Minibinder design against a Fibrobacter 8-oxo-dGTP diphosphatase

A tryptophan on a loop was the landmark of this site on the 8-oxo-dGTP diphosphatase from Fibrobacter sp. The binder was a helical protein of 66 residues. All structures and binding outcomes here were computed, and none was tested by experiment.

Target sequence: MTNSTEIPVVCAIIEKDGMILAAKRGVNQSNAGLWEFPGGKVHSGETSEQALRREIREELAVEINIVKQLEPVSYRYPWIFIRLIPFICSISQGEPEALEHAQVGFFNRKDCSKILWSPADIKVMEQYWESVRKDLD

Starting binder: DAELIAFLTALTRLIDDEDELVAIFDDAVRDGEPDFVGGILELFRRKFRSPRGRTMARRYEELKAQ

Predicted structure:
Amino acid sequence: MTNSTEIPVVCAIIEKDGMILAAKRGVNQSNAGLWEFPGGKVHSGETSEQALRREIREELAVEINIVKQLEPVSYRYPWIFIRLIPFICSISQGEPEALEHAQVGFFNRKDCSKILWSPADIKVMEQYWESVRKDLD
Amino acid sequence: DAELIAFLTALTRLIDDEDELVAIFDDAVRDGEPDFVGGILELFRRKFRSPRGRTMARRYEELKAQ
């Protein structure tokens, strides 16, 4: 009997000046050079928002305001099942530093289409910009 | 292979310790998926400098010989 474990993973879409923050995977990681939204696994005993704040402090050395949650995206891979939960955020304290990634950057919509995204993050990135377009209507 | 790339990318995002990765390695060996087993082993060796990698490498070679 195969047991599928759904693993909740949070990520932050950090807005600043009409752009969003992405982080480039390091050279010692699988698929180095791909960009992703910072975040990570929700651990036992923490809420999604607690996990997000912890991950962002560890990865970027900033505090965030969480504005709202976007629709989760589910990914089924061999032997793992992920529920990716994106949150729109702003920075409340600090300047982002690439503490665990090769680099970080802020990108507008056009520039987001020019960088190479981690496969799981493409749909989240596209849903974000679609949500921004709808809000302007 | 796009599926293998997507899997390994997701895996590096999730794994906190050796036991978690070994469990997935064991599942891939059991299911007879040598390309995934090889990718998981490579990730394990880069992330953890552990003697368990030697046992995993032997199991990978045994799988490829089938």

In the starting model, binder F7, I24, D27, A28, D31, E33 and F36 surrounded that tryptophan, target W79. The binder's first helix ran past target R25 and placed binder L14 against target I7, I80 and I82. Each step mutated the template, meaning the best design so far.

Step 1. Summary for A10P+D31F+E33W: a large predicted setback. Binder A10 had rested on target Y77, while binder D31 hydrogen-bonded to target W79 and binder E33 lay against it. The variant could not be placed reliably. Proline may have disrupted the first helix, though the two new aromatics could also have contributed.

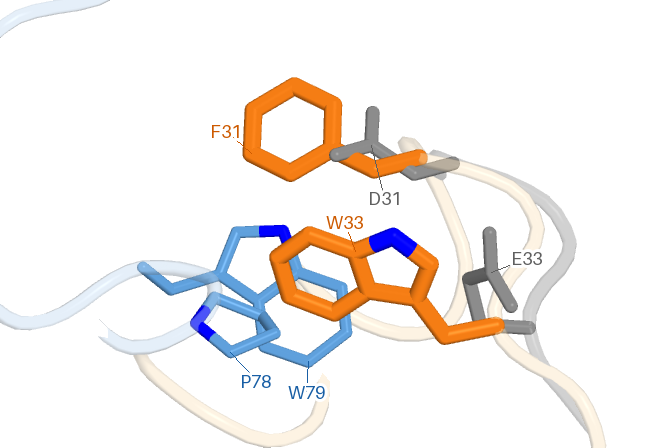
D31F+E33W laid onto the template's pose near target P78 and W79, with old side chains gray, new ones orange and target residues blue. In every panel, a dashed line is a polar contact in that particular model; some don't hold up in repeat predictions, and the text doesn't count them.

Step 2. In the T12D variant, the predicted association was about as strong as in the template. Binder T12 had hydrogen-bonded to target R25. Aspartate formed a salt bridge there, touched target Q29 and S30, and hydrogen-bonded to the S30 backbone. The cost of stripping water from a charge may have offset these gains. The template stayed.

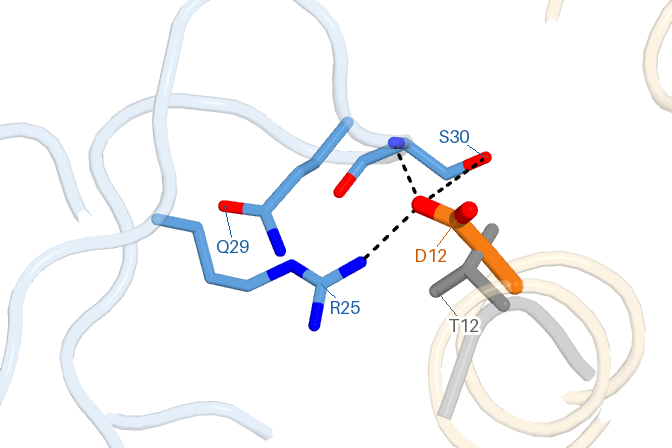
T12D with target R25, Q29 and S30.

Step 3. Computed for T12M+D31Y+E33I: much weaker binding. No dependable pose emerged. The mutations replaced the binder's hydrogen-bonding partners for target R25 and W79 with larger, more hydrophobic groups, but their separate effects were unknown.

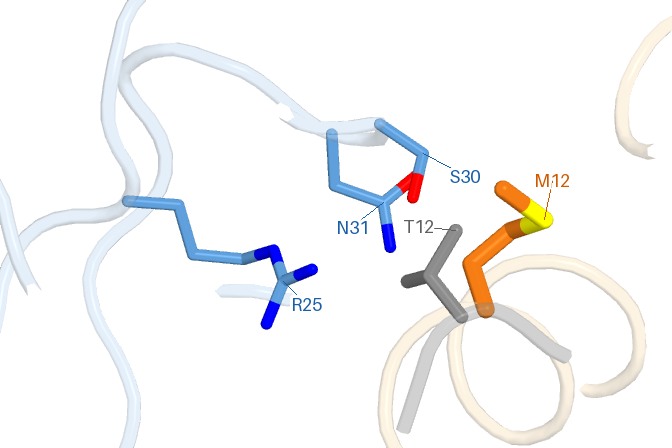
T12M with target R25, S30 and N31.

Step 4. In the T12N variant, predicted recognition of the target improved. Asparagine traded threonine's hydrogen bond to target R25 for packing against it and a hydrogen bond to the target G26 backbone. The binder shifted, bringing its I5 onto target G33 and L34 and its L8 onto target V27. A neutral amide apparently suited this loop's exposed backbone, and the variant became the template.

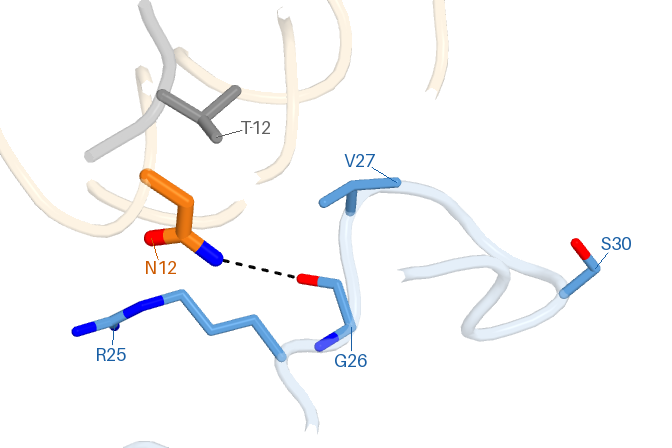
T12N with target R25, G26, V27 and S30.

Step 5. Modeled binding after F7V+R13S+I15Q was far worse than the template's. Binder V7 touched target Y77, P78 and W79 but lost phenylalanine's contact with I80. Binder R13 had formed salt bridges with target E36 and D121, whereas serine only hydrogen-bonded to target R25. Binder position 15 had no lasting contact either way. The pose moved, probably reflecting the shorter side chains at 7 and 13.

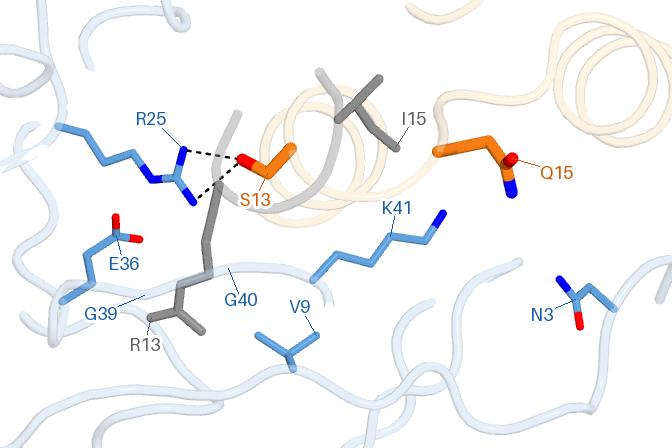
R13S+I15Q with target residues including R25, E36 and K41.

Step 6. The E62A variant was predicted to be neither appreciably stronger nor weaker. This position in the binder's fourth helix made no sustained target contact as either residue, and the mutation was not kept.

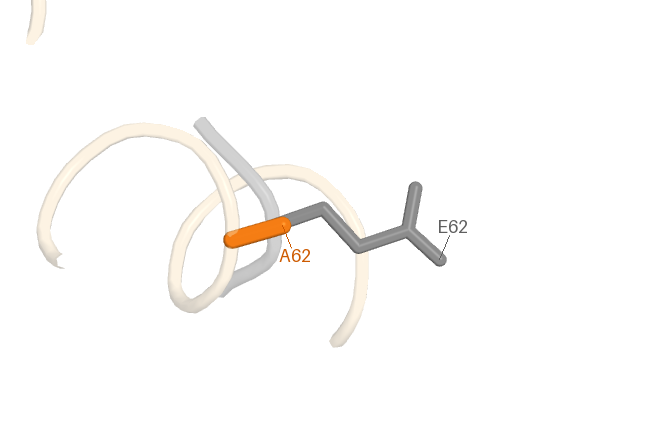
E62A, with no target residue near enough to draw.

Step 7. Summary for L8D+L14Y+E33I: a predicted setback. Aspartate gave up binder L8's hydrophobic contact with target V27. Binder L14 had packed against target V9, K41, I80 and I82; tyrosine kept V9 and I82, reached Y77 and bonded to the K41 backbone, but left I80. Binder I33 still lay on target W79. The pose shifted, plausibly from the charge at 8 or the bulk at 14.

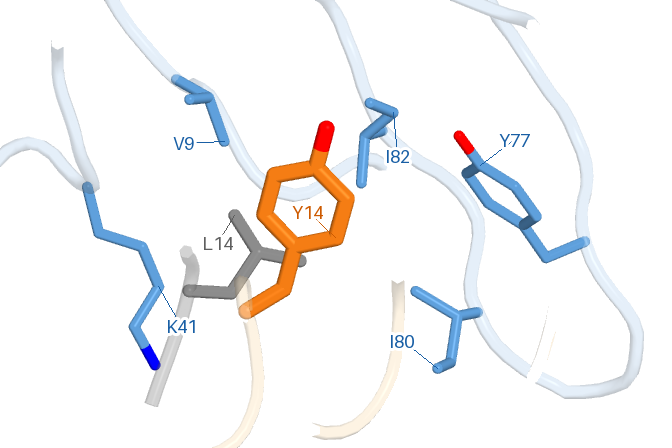
L14Y with target V9, K41, Y77, I80 and I82.

Step 8. In the I5L+T9K+A28V variant, the modeled association was much weaker than in the template. Leucine lost binder I5's contacts with target G33 and L34. Binder T9 had touched target L34 and hydrogen-bonded to its backbone, but lysine bonded to the target R25 backbone instead. Binder V28 stayed on target W79, while binder N12 lost its bond to target G26. The first helix seemed to have loosened from this loop.

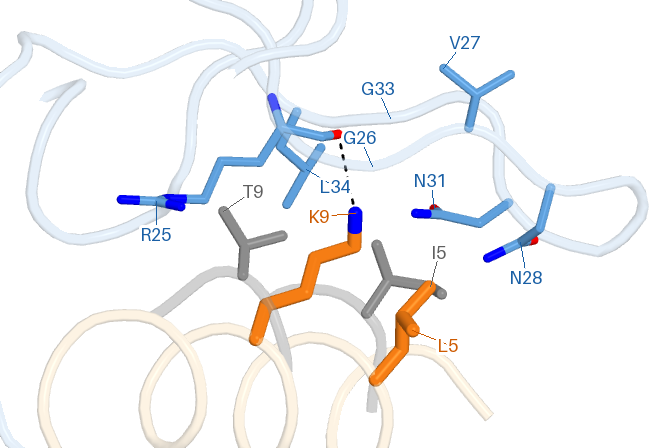
T9K+I5L along the target loop from R25 to L34.

Step 9. Computed for L14W: weaker binding. Like tyrosine, tryptophan touched target V9, Y77 and I82 and bonded to the K41 backbone, without leucine's contact with I80. Farther along the helix, binder I5 and L8 lost target G33, L34 and V27. This single mutation suggested that a large ring at 14 unseated the helix.

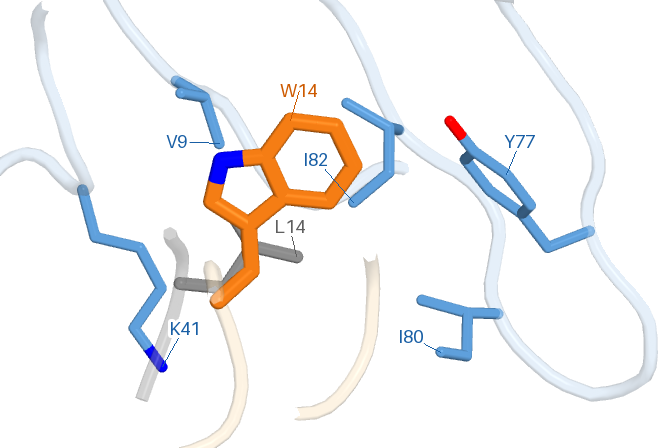
L14W with target V9, K41, Y77, I80 and I82.

Step 10. In the E33R variant, predicted recognition was about equal to the template's. Arginine lay against target W79 as glutamate had, so charge seemed to matter little at this binder loop position. E33 was retained.

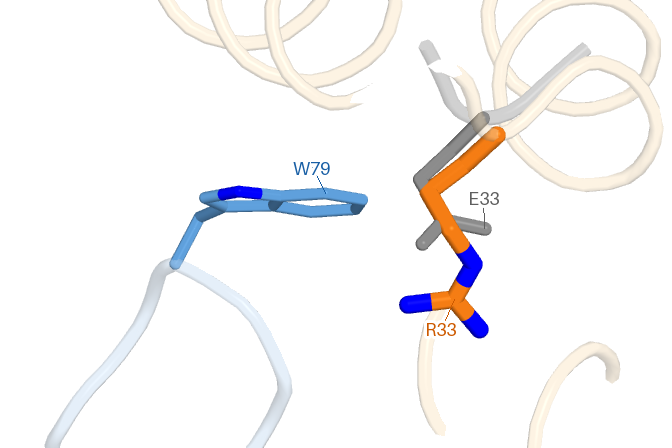
E33R beside target W79.

Step 11. Binding after N12I+D31F+E42N was predicted to be far worse. Binder I12 touched target S30 in place of R25 and G26, its side chain being unable to hydrogen-bond. Binder F31 packed against target P78 and W79 without aspartate's hydrogen bond. Asparagine lost binder E42's contact with target N28 and its bond to the Q29 backbone. The binder moved, perhaps because several polar anchors went at once.

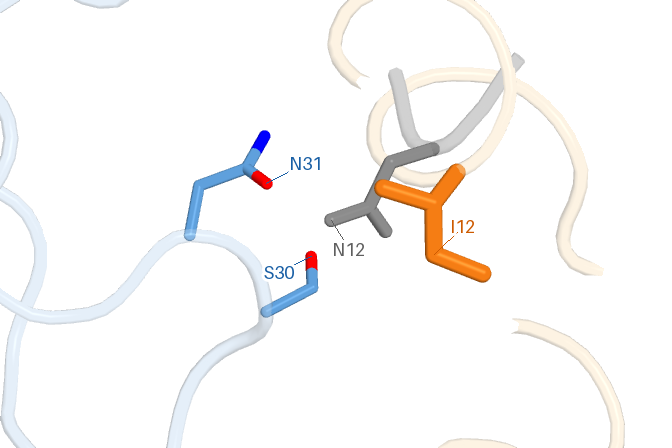
N12I near target S30 and N31, with the old binder laid onto the new pose.

Step 12. The F7A+L8I+E42F variant was, by computation, much the weaker binder. Alanine at binder position 7 kept target P78 but lost W79 and I80. Binder I8 still touched target V27. Binder F42 spread over target V27, N28 and Q29 without glutamate's backbone hydrogen bond, and binder T9 left target L34. The missing ring at 7 was a plausible cause, though it was not isolated.

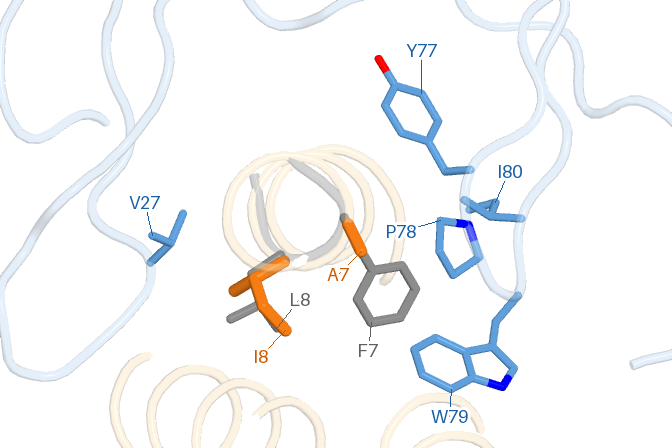
F7A+L8I with target V27 and Y77 through I80.

Step 13. Summary for F7W+A28S+E33I: a large predicted setback. Binder W7 touched target Y77, P78 and W79 and hydrogen-bonded to the P78 backbone, but lost I80. Binder S28 and I33 both stayed on target W79, while binder I24 also left target I80. Smaller and larger replacements for F7 had all lost I80, hinting at a need for phenylalanine's shape, although each came with other mutations.

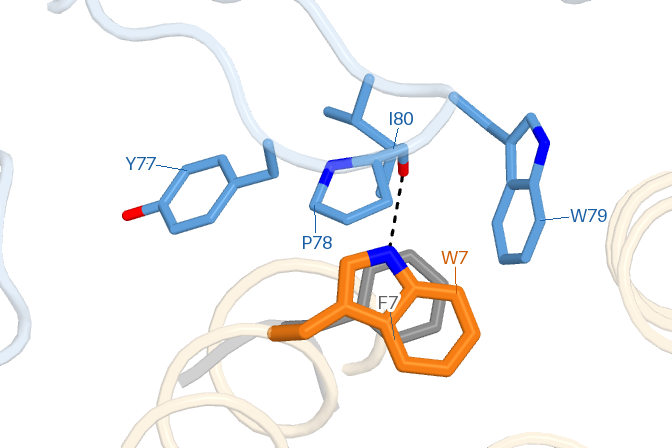
F7W with target Y77, P78, W79 and I80.

Step 14. In the D16S variant, the predicted association roughly matched the template's. Binder D16 had sat near the like charge of target E55, and serine only grazed target H43. Removing that possible repulsion brought no clear benefit, so D16 stayed.

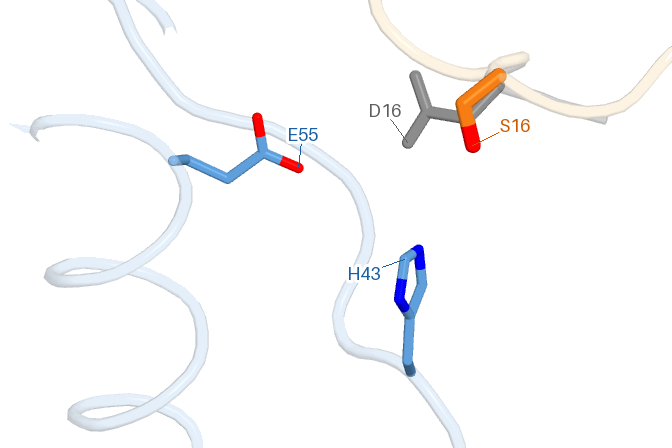
D16S with target H43 and E55.

Step 15. Computed for A6P: essentially unaltered binding. Proline kept binder A6's contact with target P119 and added target L34. It may have been tolerated because it lay near the start of the helix, but it was not carried forward.

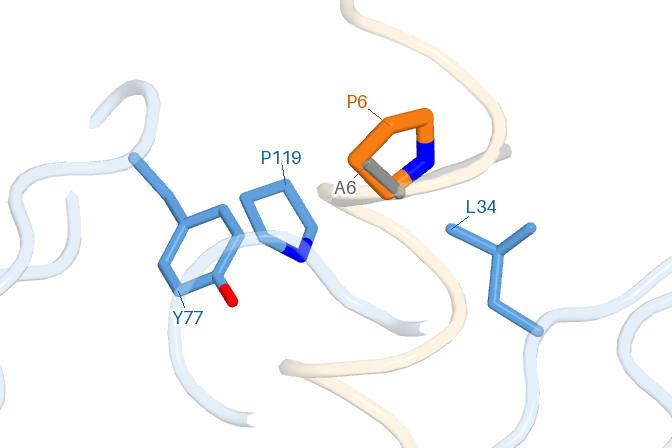
A6P with target L34, Y77 and P119.

Step 16. In the R13E+L14V+E33R variant, predicted recognition was poorer than in the template. Binder E13 paired with target R25 but gave up the salt bridges to E36 and D121 and faced E36's like charge. Binder V14 touched only target I7, and binder R33 remained on target W79. Since E33R alone had been neutral, the cause probably lay at 13 or 14, with the charge reversal a natural suspect.

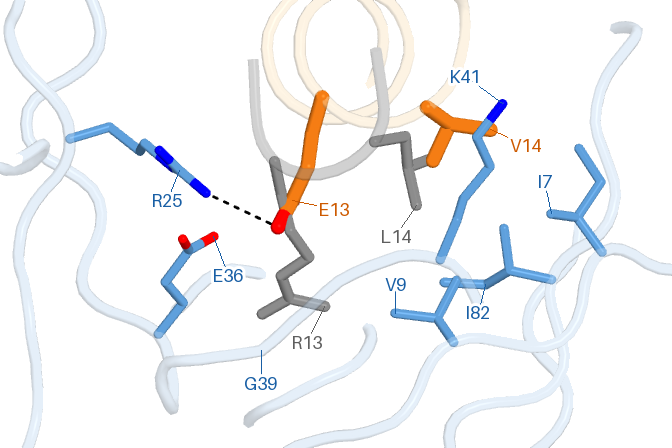
R13E+L14V with target residues including I7, R25 and E36.

Step 17. Modeled binding after T9H+N12I+E33Q was far worse than the template's. No trustworthy pose was found. Replacing binder T9 and N12, which had hydrogen-bonded to the backbones of target L34 and G26, seemed a likelier cause than the modest change beside target W79.

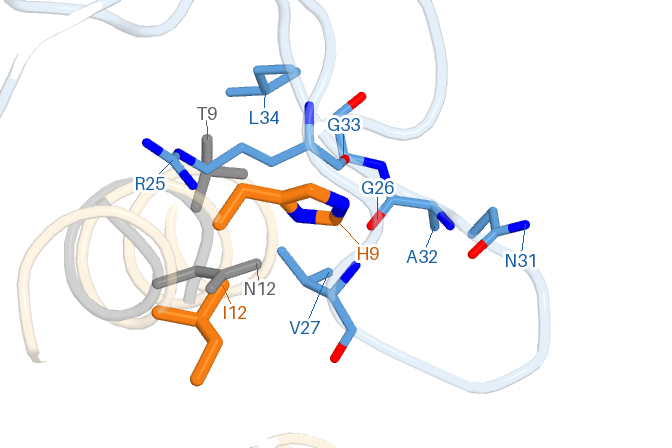
T9H+N12I laid onto the template's pose along the target loop from R25 to L34.

Step 18. The A2L+L14V+F36Y variant was predicted to be the stronger binder. Binder L2 brushed target L34, where alanine had made no lasting contact. Binder V14 gave up leucine's packing and hydrogen-bonded through the backbone to target K41. Binder Y36 lay on target P78 and W79 as phenylalanine had. These contacts did not explain the gain, and no mutation could be credited alone. All three were kept.

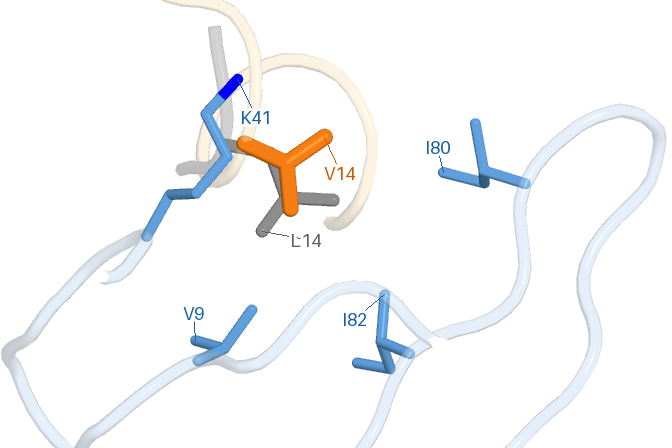
L14V with target V9, K41, I80 and I82.

The best design carried A2L+T12N+L14V+F36Y and was predicted to bind far better than the starting binder.

Final binder: DLELIAFLTALNRVIDDEDELVAIFDDAVRDGEPDYVGGILELFRRKFRSPRGRTMARRYEELKAQ

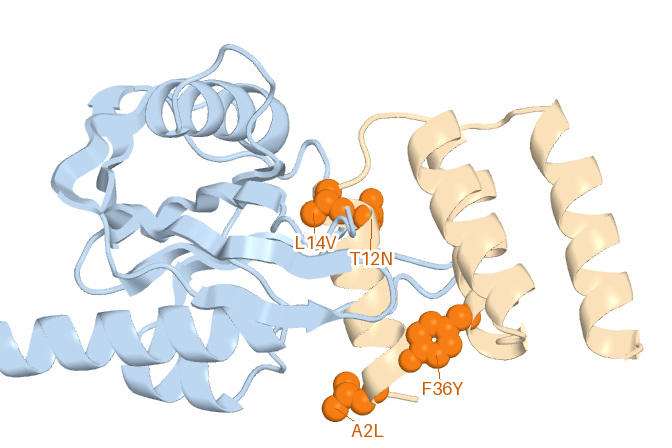
The final complex, with the target pale blue, the binder pale orange and side chains that differ from the start as orange spheres.

The predictions favored a binder that enclosed target W79, with phenylalanine at 7 also reaching target I80, an aromatic at 36 and a hydrogen bond from D31. Along the target loop from R25 to L34, they favored hydrophobic I5 and L8 and backbone hydrogen bonds from binder T9, N12 and E42. Asparagine at 12 was the only gain traced to a single mutation. In the final model, binder R13 paired with target E36 and D121, and binder D16 and E20 with target K41.

At binder position 14, the predictions favored leucine or valine over large rings. Positions 6, 16, 33 and 62 each tolerated a substitution without benefit. Combinations that replaced F7, T9, R13 or D31, or put a hydrophobic residue at 12, all fared worse in the models and were the changes to avoid, although the individual costs remained unresolved.